The target is a protoporphyrinogen oxidase from Veillonella sp., possibly a single domain of the enzyme.

Target sequence: DGVYAIDVVKSCNDSCGCQSTADHVIITTPPATYTQWFKDDAGFDFLRSMEQSSCAIAIMSFDKSNFDGDLKGSGLLITRNTNTPLTACTILNQKWPQTTPDDKVVLRVFIGKPGNDVVERLSEEELSELAVKEIQHIMGFSVKPEWVRINRLIHCMPQYNVGHRAGIKAVREHVAEHYPNLHLIGTPFDGIGIPDGVKQAKELVEKLVNDK

The starting binder is a 73-residue minibinder: GDYDEVVYWFDDDDGVDLDDLDLDDYYIRMIDFDDDGERLYLLYDKDDDLVGLLEETLDDDGEEVTQYYEAPN

In silico complex, binder last:
Amino acid sequence: DGVYAIDVVKSCNDSCGCQSTADHVIITTPPATYTQWFKDDAGFDFLRSMEQSSCAIAIMSFDKSNFDGDLKGSGLLITRNTNTPLTACTILNQKWPQTTPDDKVVLRVFIGKPGNDVVERLSEEELSELAVKEIQHIMGFSVKPEWVRINRLIHCMPQYNVGHRAGIKAVREHVAEHYPNLHLIGTPFDGIGIPDGVKQAKELVEKLVNDK
Amino acid sequence: GDYDEVVYWFDDDDGVDLDDLDLDDYYIRMIDFDDDGERLYLLYDKDDDLVGLLEETLDDDGEEVTQYYEAPN
């Protein structure tokens, strides 16, 4: 009837429980957190099947005087058929020279391919050594970095399979039909060609206010 | 060395109109995201070959700008 019952379980003991009601429920968390609540509803199967991948970003700084002139271009893409876990590199000092020191080469190296677990499995030190070894090999230099910084994103980068937009459209239609006033926004619903999360939230709030 | 040809992208006006690219035909993987609204995606075709890089950014007026860079053959 457009009213949702929400069970709250306190961590103090197993006998704790609260139920409250709401006219609208907005869920912004990753699908894995909520699709189990609808495990008997095949309309959520698309969301349940989505994978989120891991990625690591290695930022590396080098003394520019150790290079024989500029590297070519502003970055490179690494094909899937190349035997390396690296996927891309941005040459930050050449793409955005105003953001880096004039005497440094600064690389932003992306690590992680679907189905490859090096980002989850390796330590930060091991990832750093891997990234340096691989990028030196790919770009053909032996200069060692002055420093490397690793940022790791585990199971939180969306992976959009062929047919993603159509799948999301079908989920939205199913939810609108069977779960009035349940609103799903966030990562699988934003991205390329889909309004970002902030825009989605603003549009939803405006719709709810105007409908009253 | 003997590496595959790489894509070098430059700040130029060679962006592809997003309306002309049917994104449902591609396997798309986000590889970067920052608070300034920049997002980077790798696109792979149905044969798992890398076809390009999409870059979503915001212009000075806060409007979304999308640029597409084709991978080398």
């Amino acid at each position: 009837d457009g009213v949702y019952a929400i069970d709250v379980v306190k961590s103090c003991n197993d006998s704790c429980g609260c139920q409250s009601t709401a006219d609208h429920v907005i869920i912004t968390t990753p699908p894995a957190t909520y699709t189990q609540w609808f495990k008997d509803d095949a309309g959520f199967d698309f969301l349940r099947s989505m994978e989120q991948s891991s990625c690591a970003i290695a930022i590396m700084s080098f003394d520019k005087s150790n290079f024989d002139g500029d590297l070519k271009g502003s970055g490179l893409l690494i094909t899937r058929n190349t035997n390396t876990p690296l996927t891309a590199c941005t040459i930050l000092n050449q793409k955005w020279p105003q953001t880096t020191p004039d005497d440094k080469v600064v690389l932003r190296v992306f690590i992680g391919k679907p189905g490859n677990d090096v980002v989850e499995r390796l330590s930060e030190e091991e990832l750093s050594e891997l990234a340096v070894k691989e990028i030196q090999h790919i770009m053909g230099f032996s200069v060692k970095p002055e420093w490397v910084r690793i940022n790791r994103l585990i199971h939180c980068m969306p992976q959009y399979n062929v047919g993603h937009r159509a799948g999301i459209k079908a989920v939205r239609e199913h939810v609108a039909e069977h779960y009035p006033n349940l609103h799903l926004i966030g990562t699988p619903f934003d991205g390329i060609g889909i309004p970002d999360g902030v825009k989605q939230a603003k549009e939803l709030v405006e719709k709810l206010v105007n409908d009253k | 060395g003997d590496y595959d040809e790489v894509v070098y992208w430059f700040d130029d006006d060679d962006g592809v109109d997003l309306d002309d690219l049917d994104l449902d035909d591609y396997y798309i993987r986000m590889i970067d995201f920052d608070d300034d609204g920049e997002r980077l995606y790798l696109l792979y075709d149905k044969d798992d070959d890398l076809v390009g890089l999409l870059e979503e950014t915001l212009d000075d007026d806060g409007e979304e700008v999308t640029q597409y860079y084709e991978a080398p053959n």

The site spans the target's strands around Leu77, Phe110 and Met157, together with neighboring loops and helices. All structures and outcomes here are computed, and none has been measured. Each design mutates the reference, meaning the best design so far. At first this is the starting binder, which the model cannot confidently place on the target.

## Design 1: D24N

What happens if D24N turns an acid in a binder loop into an amide?

Prediction: The ranking is essentially unchanged. Neither the Asp24 nor the Asn24 version has a reliable placement, so there are no contacts to interpret.

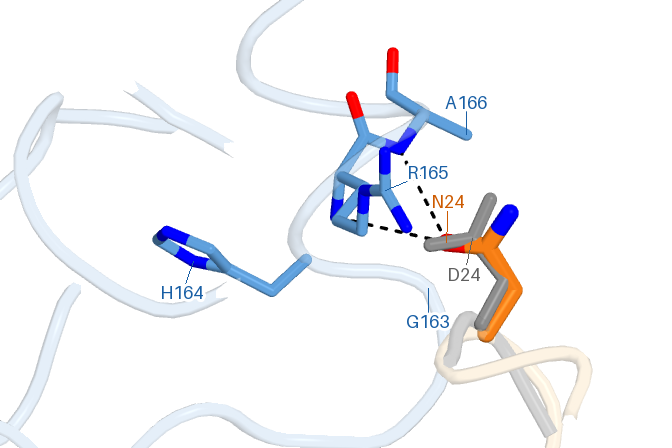
D24N near the target's Gly163, His164, Arg165 and Ala166, with the old side chain gray, the new one orange and target residues blue. Only one of the repeated predictions is pictured each time, with dashes for its possible hydrogen bonds; the discussion ignores those that don't recur across predictions.

## Design 2: D32G

Does D32G, which removes a side chain from the binder's second strand, make a difference?

Prediction: Binding is about as likely as before, by the model. Gly32 only grazes the target's Cys55, Phe110 and Met157, with no side chain to bury there. The reference stays.

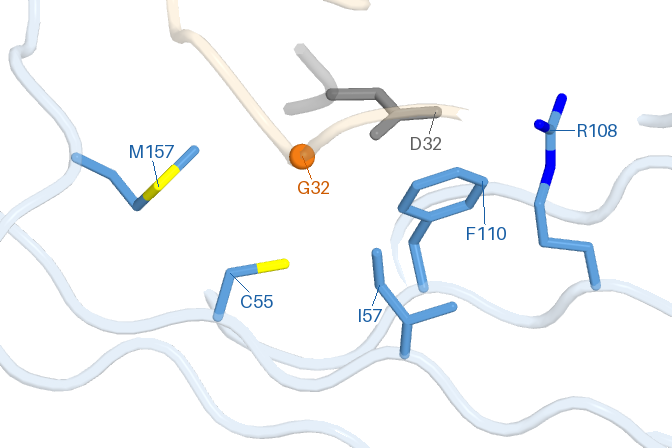
D32G beside the target's Cys55, Ile57, Arg108, Phe110 and Met157.

## Design 3: L42P

How does L42P fare in the binder's third strand?

Prediction: It ranks level with the reference. Proline usually disrupts strands, but neither version docks convincingly, so the tie says little about what this position tolerates.

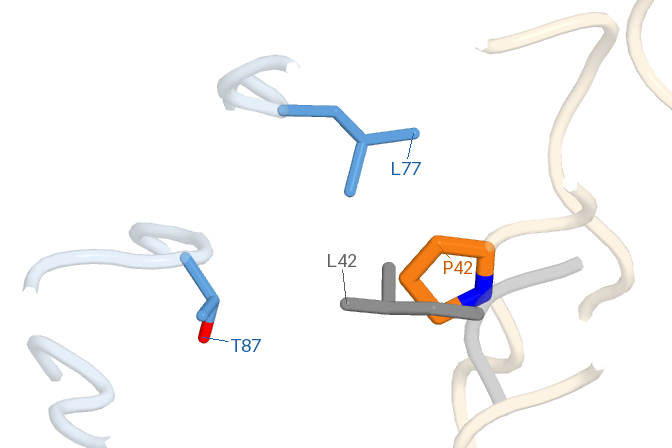
L42P with the target's Leu77 and Thr87.

## Design 4: D32H

What if D32H puts a ring in the binder's second strand?

Prediction: The design is far more likely to bind, by the model, and becomes the reference. Where Asp32 had no dependable placement, His32 rests against the target's Ile57 and Phe110. Since glycine made no real difference, losing the charge seems insufficient. The gain probably comes from a largely neutral ring covering this nonpolar patch.

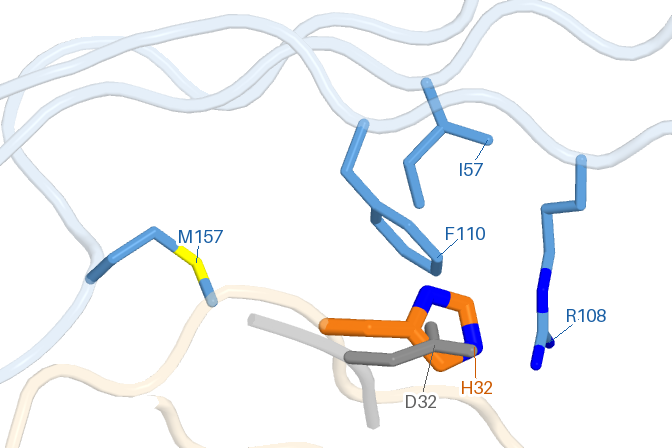
D32H beside the target's Ile57, Arg108, Phe110 and Met157.

## Design 5: I31L and E55Q

What follows from pairing I31L in the binder's second strand with E55Q in its fourth?

Prediction: The pair ranks lower. Leu31 meets the target's Phe110 just as Ile31 does, but Gln55 gives up the salt bridge from Glu55 to the target's Lys95, merely brushing Lys95 and Trp96. Contacts with the target's Arg80, Thr87 and Trp96 vanish elsewhere. The lost bridge is a plausible cause, though neither mutation is tested alone.

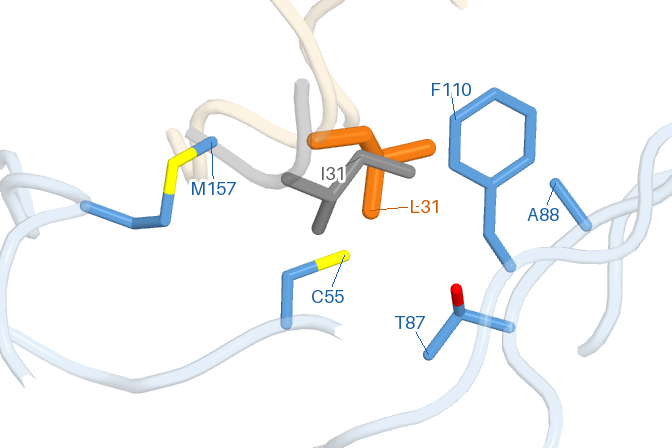
I31L with the target's Cys55, Thr87, Ala88, Phe110 and Met157.

## Design 6: D25E

Does lengthening a binder loop acid with D25E matter?

Prediction: The ranking holds steady. Both Asp25 and Glu25 only skim the target's Val162, so the extra reach finds no partner.

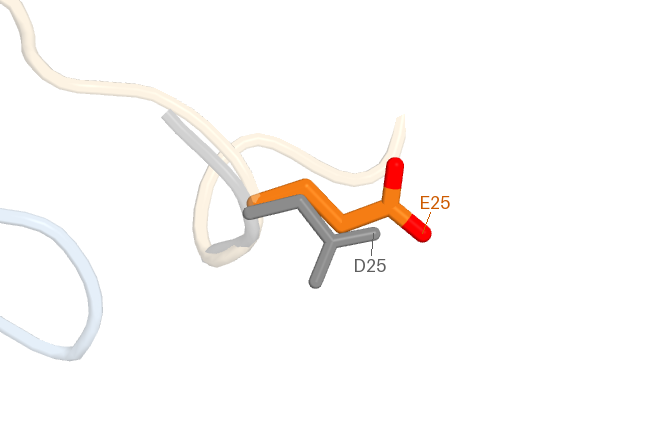
D25E, with no target residue close enough to be drawn.

## Design 7: V6G

What does V6G do in the loop before the binder's first strand?

Prediction: It finishes about even, and the reference stays. Gly6 loses valine's packing against the target's Thr82 but keeps the backbone pairing with Thr79 and adds a hydrogen bond to that residue. Other contacts shift both ways. The backbone appears to matter more here than the side chain.

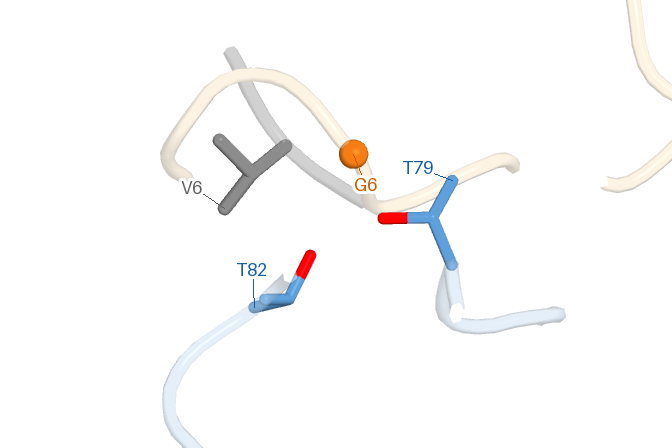
V6G beside the target's Thr79 and Thr82.

## Design 8: V6G and E64L

And if V6G comes with E64L, in the binder's fifth strand?

Prediction: Predicted binding is much the same. Gly6 again pairs with the backbone of the target's Thr79. Glu64 lies only loosely against the target's Ile194 and Pro195, and Leu64 makes no lasting contact, so the added hydrophobic surface seems to go unused.

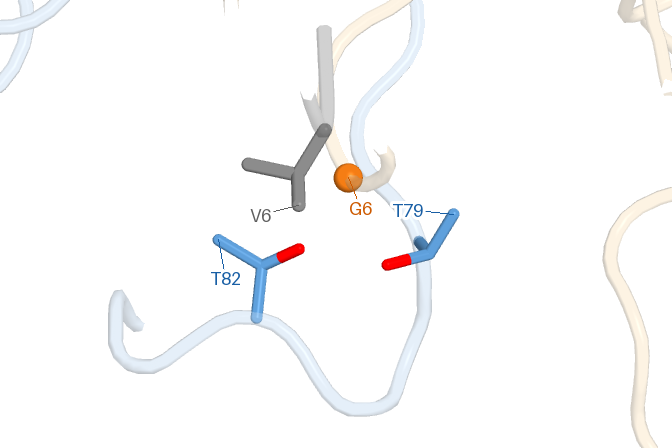
V6G, from the paired mutations, near the target's Thr79 and Thr82.

## Design 9: E55K

How does the complex respond when E55K reverses a charge on the binder's fourth strand?

Prediction: The mutation is predicted to destabilize it. The salt bridge to the target's Lys95 gives way to positive charges side by side. That repulsion likely outweighs the contacts gained by the binder's Val6 and Asp12.

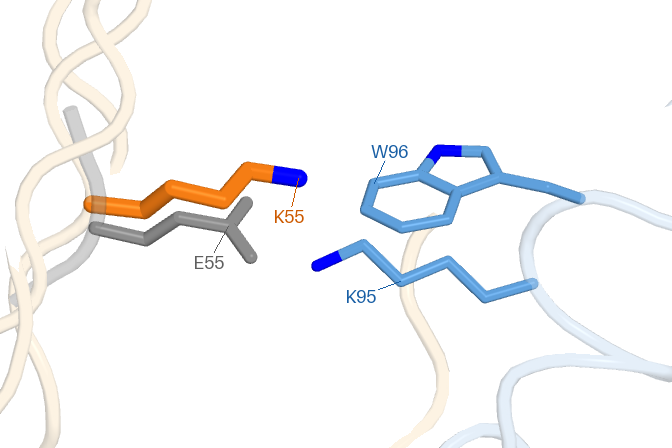
E55K facing the target's Lys95 and Trp96.

## Design 10: D12L and E56K

What about D12L in a binder loop together with E56K in the fourth strand?

Prediction: This design comes out behind. Asp12 hydrogen-bonds to the target's Ser74 and forms a salt bridge with Lys95, while Leu12 holds on to nothing. Lys56 trades a hydrogen bond to the target's Gly193 backbone for one to Gly191, and leans on Ile192. Losing Asp12's polar partners looks costly, but the mutations' effects cannot be separated.

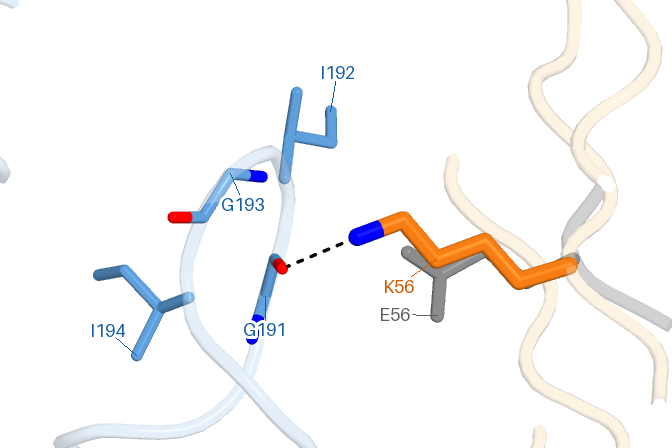
E56K near the target's Gly191, Ile192, Gly193 and Ile194.

## Design 11: L42N

Where does L42N, a polar swap in the binder's third strand, leave the design?

Prediction: It is less likely to bind, by the model. Leu42 sits snugly against the target's Thr87, which Asn42 hardly reaches. Now that the binder has a defined placement, nonpolar bulk appears useful here.

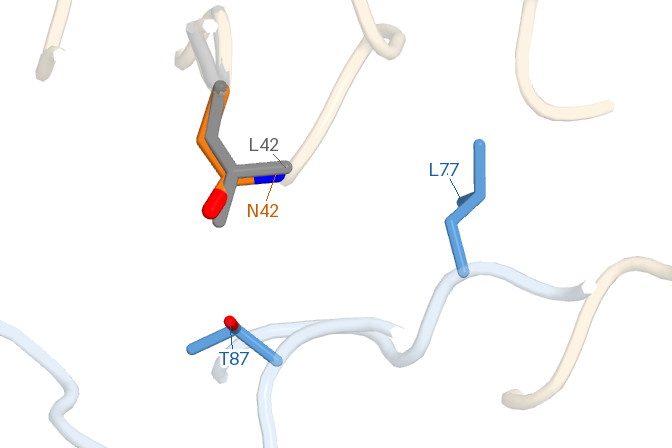
L42N with the target's Leu77 and Thr87.

## Design 12: E55Y

What happens when E55Y brings an aromatic ring to the binder's fourth strand?

Prediction: The result is roughly a tie, and the reference keeps Glu55. Tyr55 gives up the salt bridge but lies against the target's Lys95 and Trp96 and hydrogen-bonds to Thr90. Ring packing and a hydroxyl seem to compensate for the missing charge.

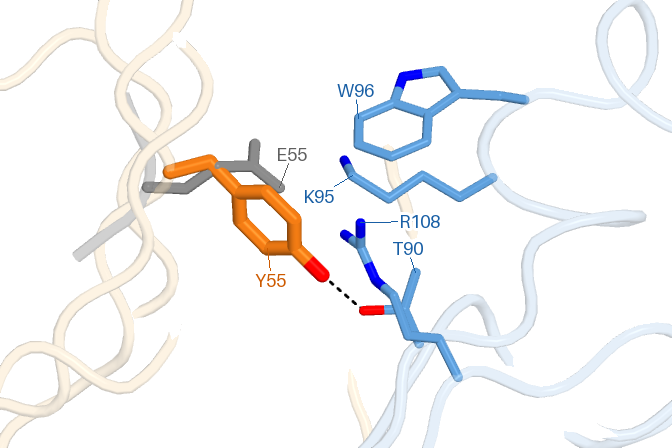
E55Y among the target's Thr90, Lys95, Trp96 and Arg108.

## Design 13: Y27E

How does Y27E, exchanging a ring for an acid in the binder's second strand, compare?

Prediction: It comes out ahead and becomes the reference. Tyr27 lies against the target's Gln159 and Asn161 and hydrogen-bonds to Gln159. Glu27 keeps a hydrogen bond to Gln159 and adds a salt bridge to the target's Arg80. That pairing probably drives the gain, even though the binder's Arg29, which now also bonds to Gln159, comes close to Arg80's positive charge.

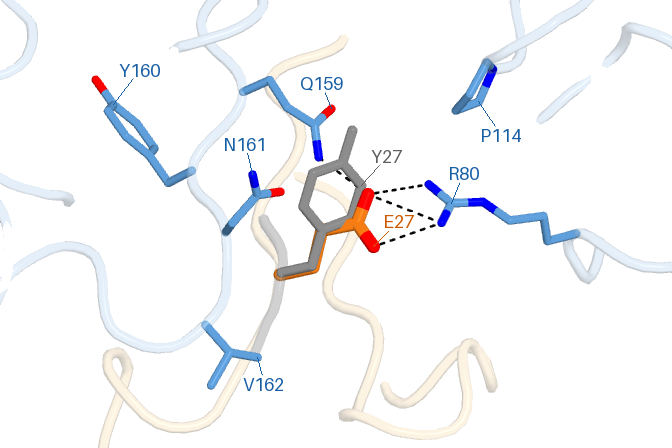
Y27E with target residues including Arg80, Gln159 and Asn161.

## Design 14: E5W

What does E5W do in the loop near the binder's N-terminus?

Prediction: Predicted binding is weaker. Glu5 only brushes the target's Asn81, whereas Trp5 settles against Thr82, His137 and Ile138. The binder's Arg29 loses its hydrogen bond to the target's Gln159, but the contacts do not clearly explain the drop. More contact need not mean a higher rank.

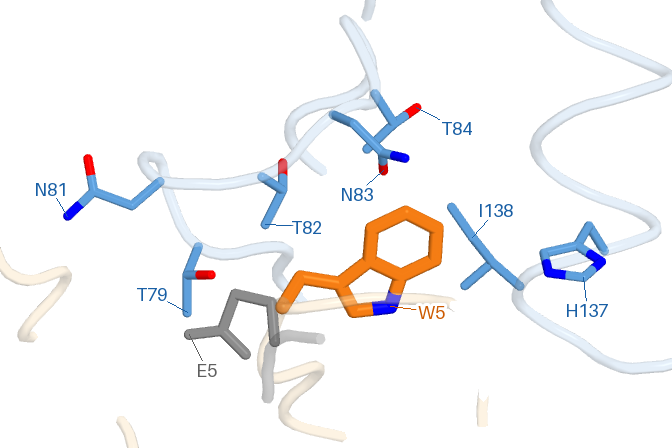
E5W with target residues including Asn81, Thr82, His137 and Ile138.

## Design 15: E55R

How does a long, positive side chain, introduced by E55R, suit the binder's fourth strand?

Prediction: The design ranks lower. Arg55 lies against the target's Trp96 but cannot form a salt bridge with Lys95, and the binder's Phe10 and Asp12 lose their hold on the target's Ser74. As with lysine, positive charge seems a poor match here.

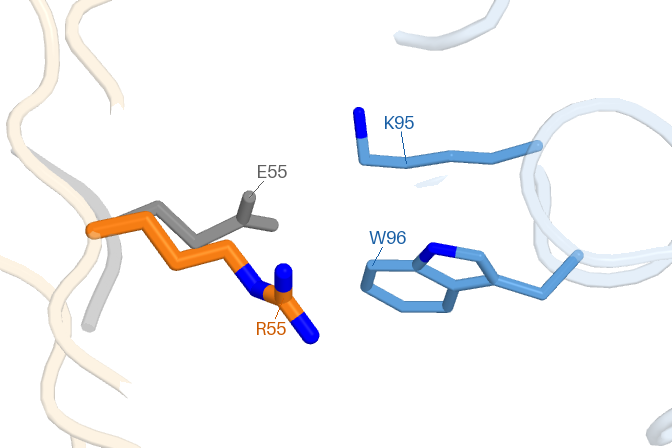
E55R facing the target's Lys95 and Trp96.

## Design 16: Y44E

What if Y44E replaces a ring with an acid in the binder's third strand?

Prediction: The change is predicted to destabilize the complex. Glu44 touches the target's Arg80, as Tyr44 does, and adds a salt bridge. However, the binder's Glu27 and Arg29 lose their hydrogen bonds to the target's Gln159. Perhaps another acid competes with Glu27 for Arg80 and unsettles that network.

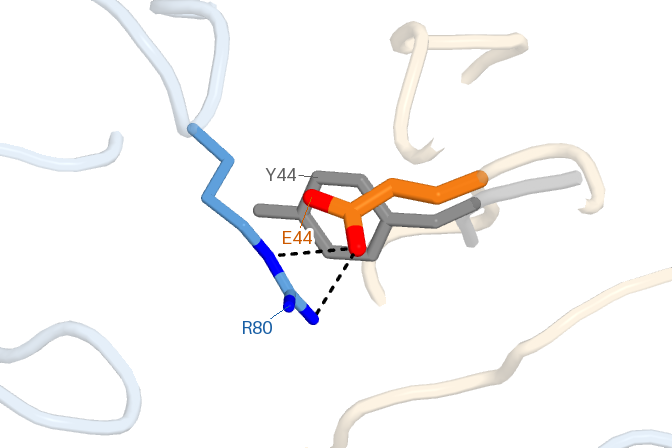
Y44E beside the target's Arg80.

## Design 17: V6G and Y69F

What comes of combining V6G with Y69F, which removes a hydroxyl from the binder's fifth strand?

Prediction: Predicted binding is stronger, and both mutations enter the reference. Val6 only skims the target's Thr79 and Thr82 in the preceding reference, whereas Gly6 hydrogen-bonds to both through its backbone. Phe69 loses tyrosine's hydrogen bond to the target's Lys95 and lightly touches Leu77 and Lys95. The binder's His32 and Asp24 gain hydrogen bonds to the target's Arg108 and Ala166, respectively. V6G alone was neutral on an earlier reference and Y69F is never tested alone, so the credit belongs to the pair.

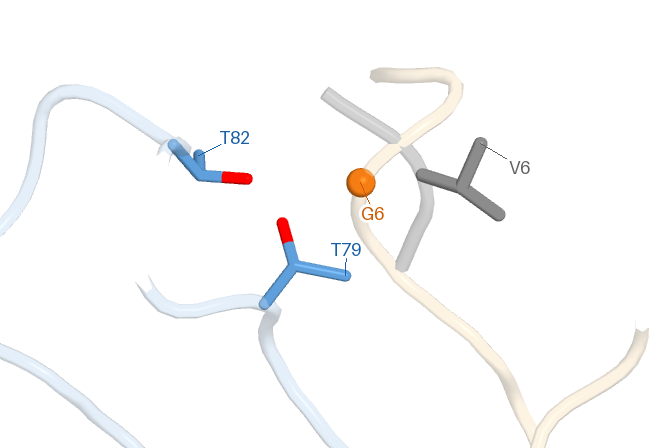
V6G, made alongside Y69F, near the target's Thr79 and Thr82.

## Design 18: E55G

What is the effect of E55G, which strips a side chain from the binder's fourth strand?

Prediction: The design falls far behind. Gly55 loses the salt bridge to the target's Lys95 and, unlike tyrosine, offers nothing in its place. Glycine's flexibility may also loosen the strand.

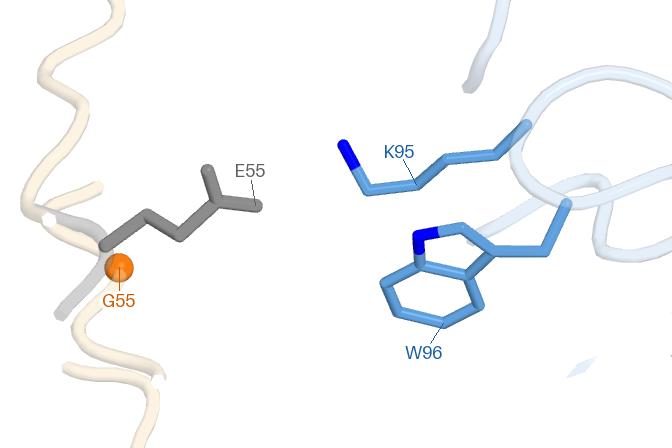
E55G near the target's Lys95 and Trp96.

## What the target wants

The best design overall is Design 17, carrying V6G, Y27E, D32H and Y69F. It ranks far above the start and has a confidently modelled interface.

Final sequence: GDYDEGVYWFDDDDGVDLDDLDLDDYEIRMIHFDDDGERLYLLYDKDDDLVGLLEETLDDDGEEVTQYFEAPN

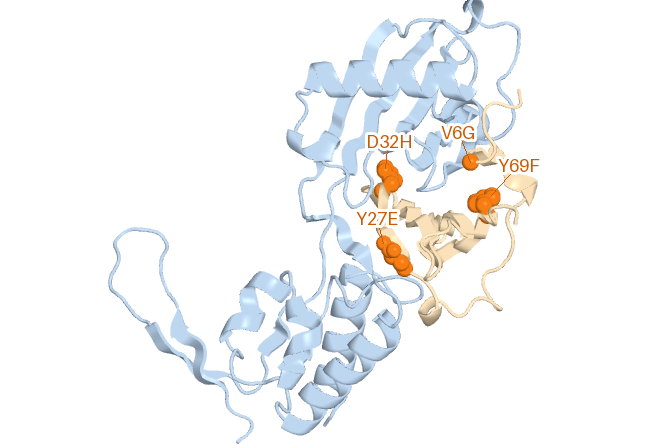
The whole final complex, with the target pale blue, the binder pale orange and side chains that differ from the start as orange spheres.

The predictions favor a binder that pairs backbone to backbone with the target in two regions. The binder's Gly6, Tyr8 and Phe10 run along the target's stretch from Ser74 to Thr79, while its Ile28 and Met30 pair with the target's Tyr160 and Pro158.

Among side chains, they most clearly favor histidine at binder position 32, covering the target's Ile57 and Phe110. They also prefer leucine to asparagine at 42, against the target's Thr87, and tyrosine to glutamate at 44, against Arg80. Acids do well in particular places: the binder's Glu27 by the target's Arg80 and Gln159, and its Glu55, probably with Asp12, by Lys95. Tyrosine is a comparable alternative at 55. Gly6 and Phe69 are favored together, while binder positions 25 and 64 seem indifferent to the changes tried.

The predictions argue against positive charge or glycine at binder position 55, tryptophan at 5, and adding a salt bridge at the expense of neighboring hydrogen bonds.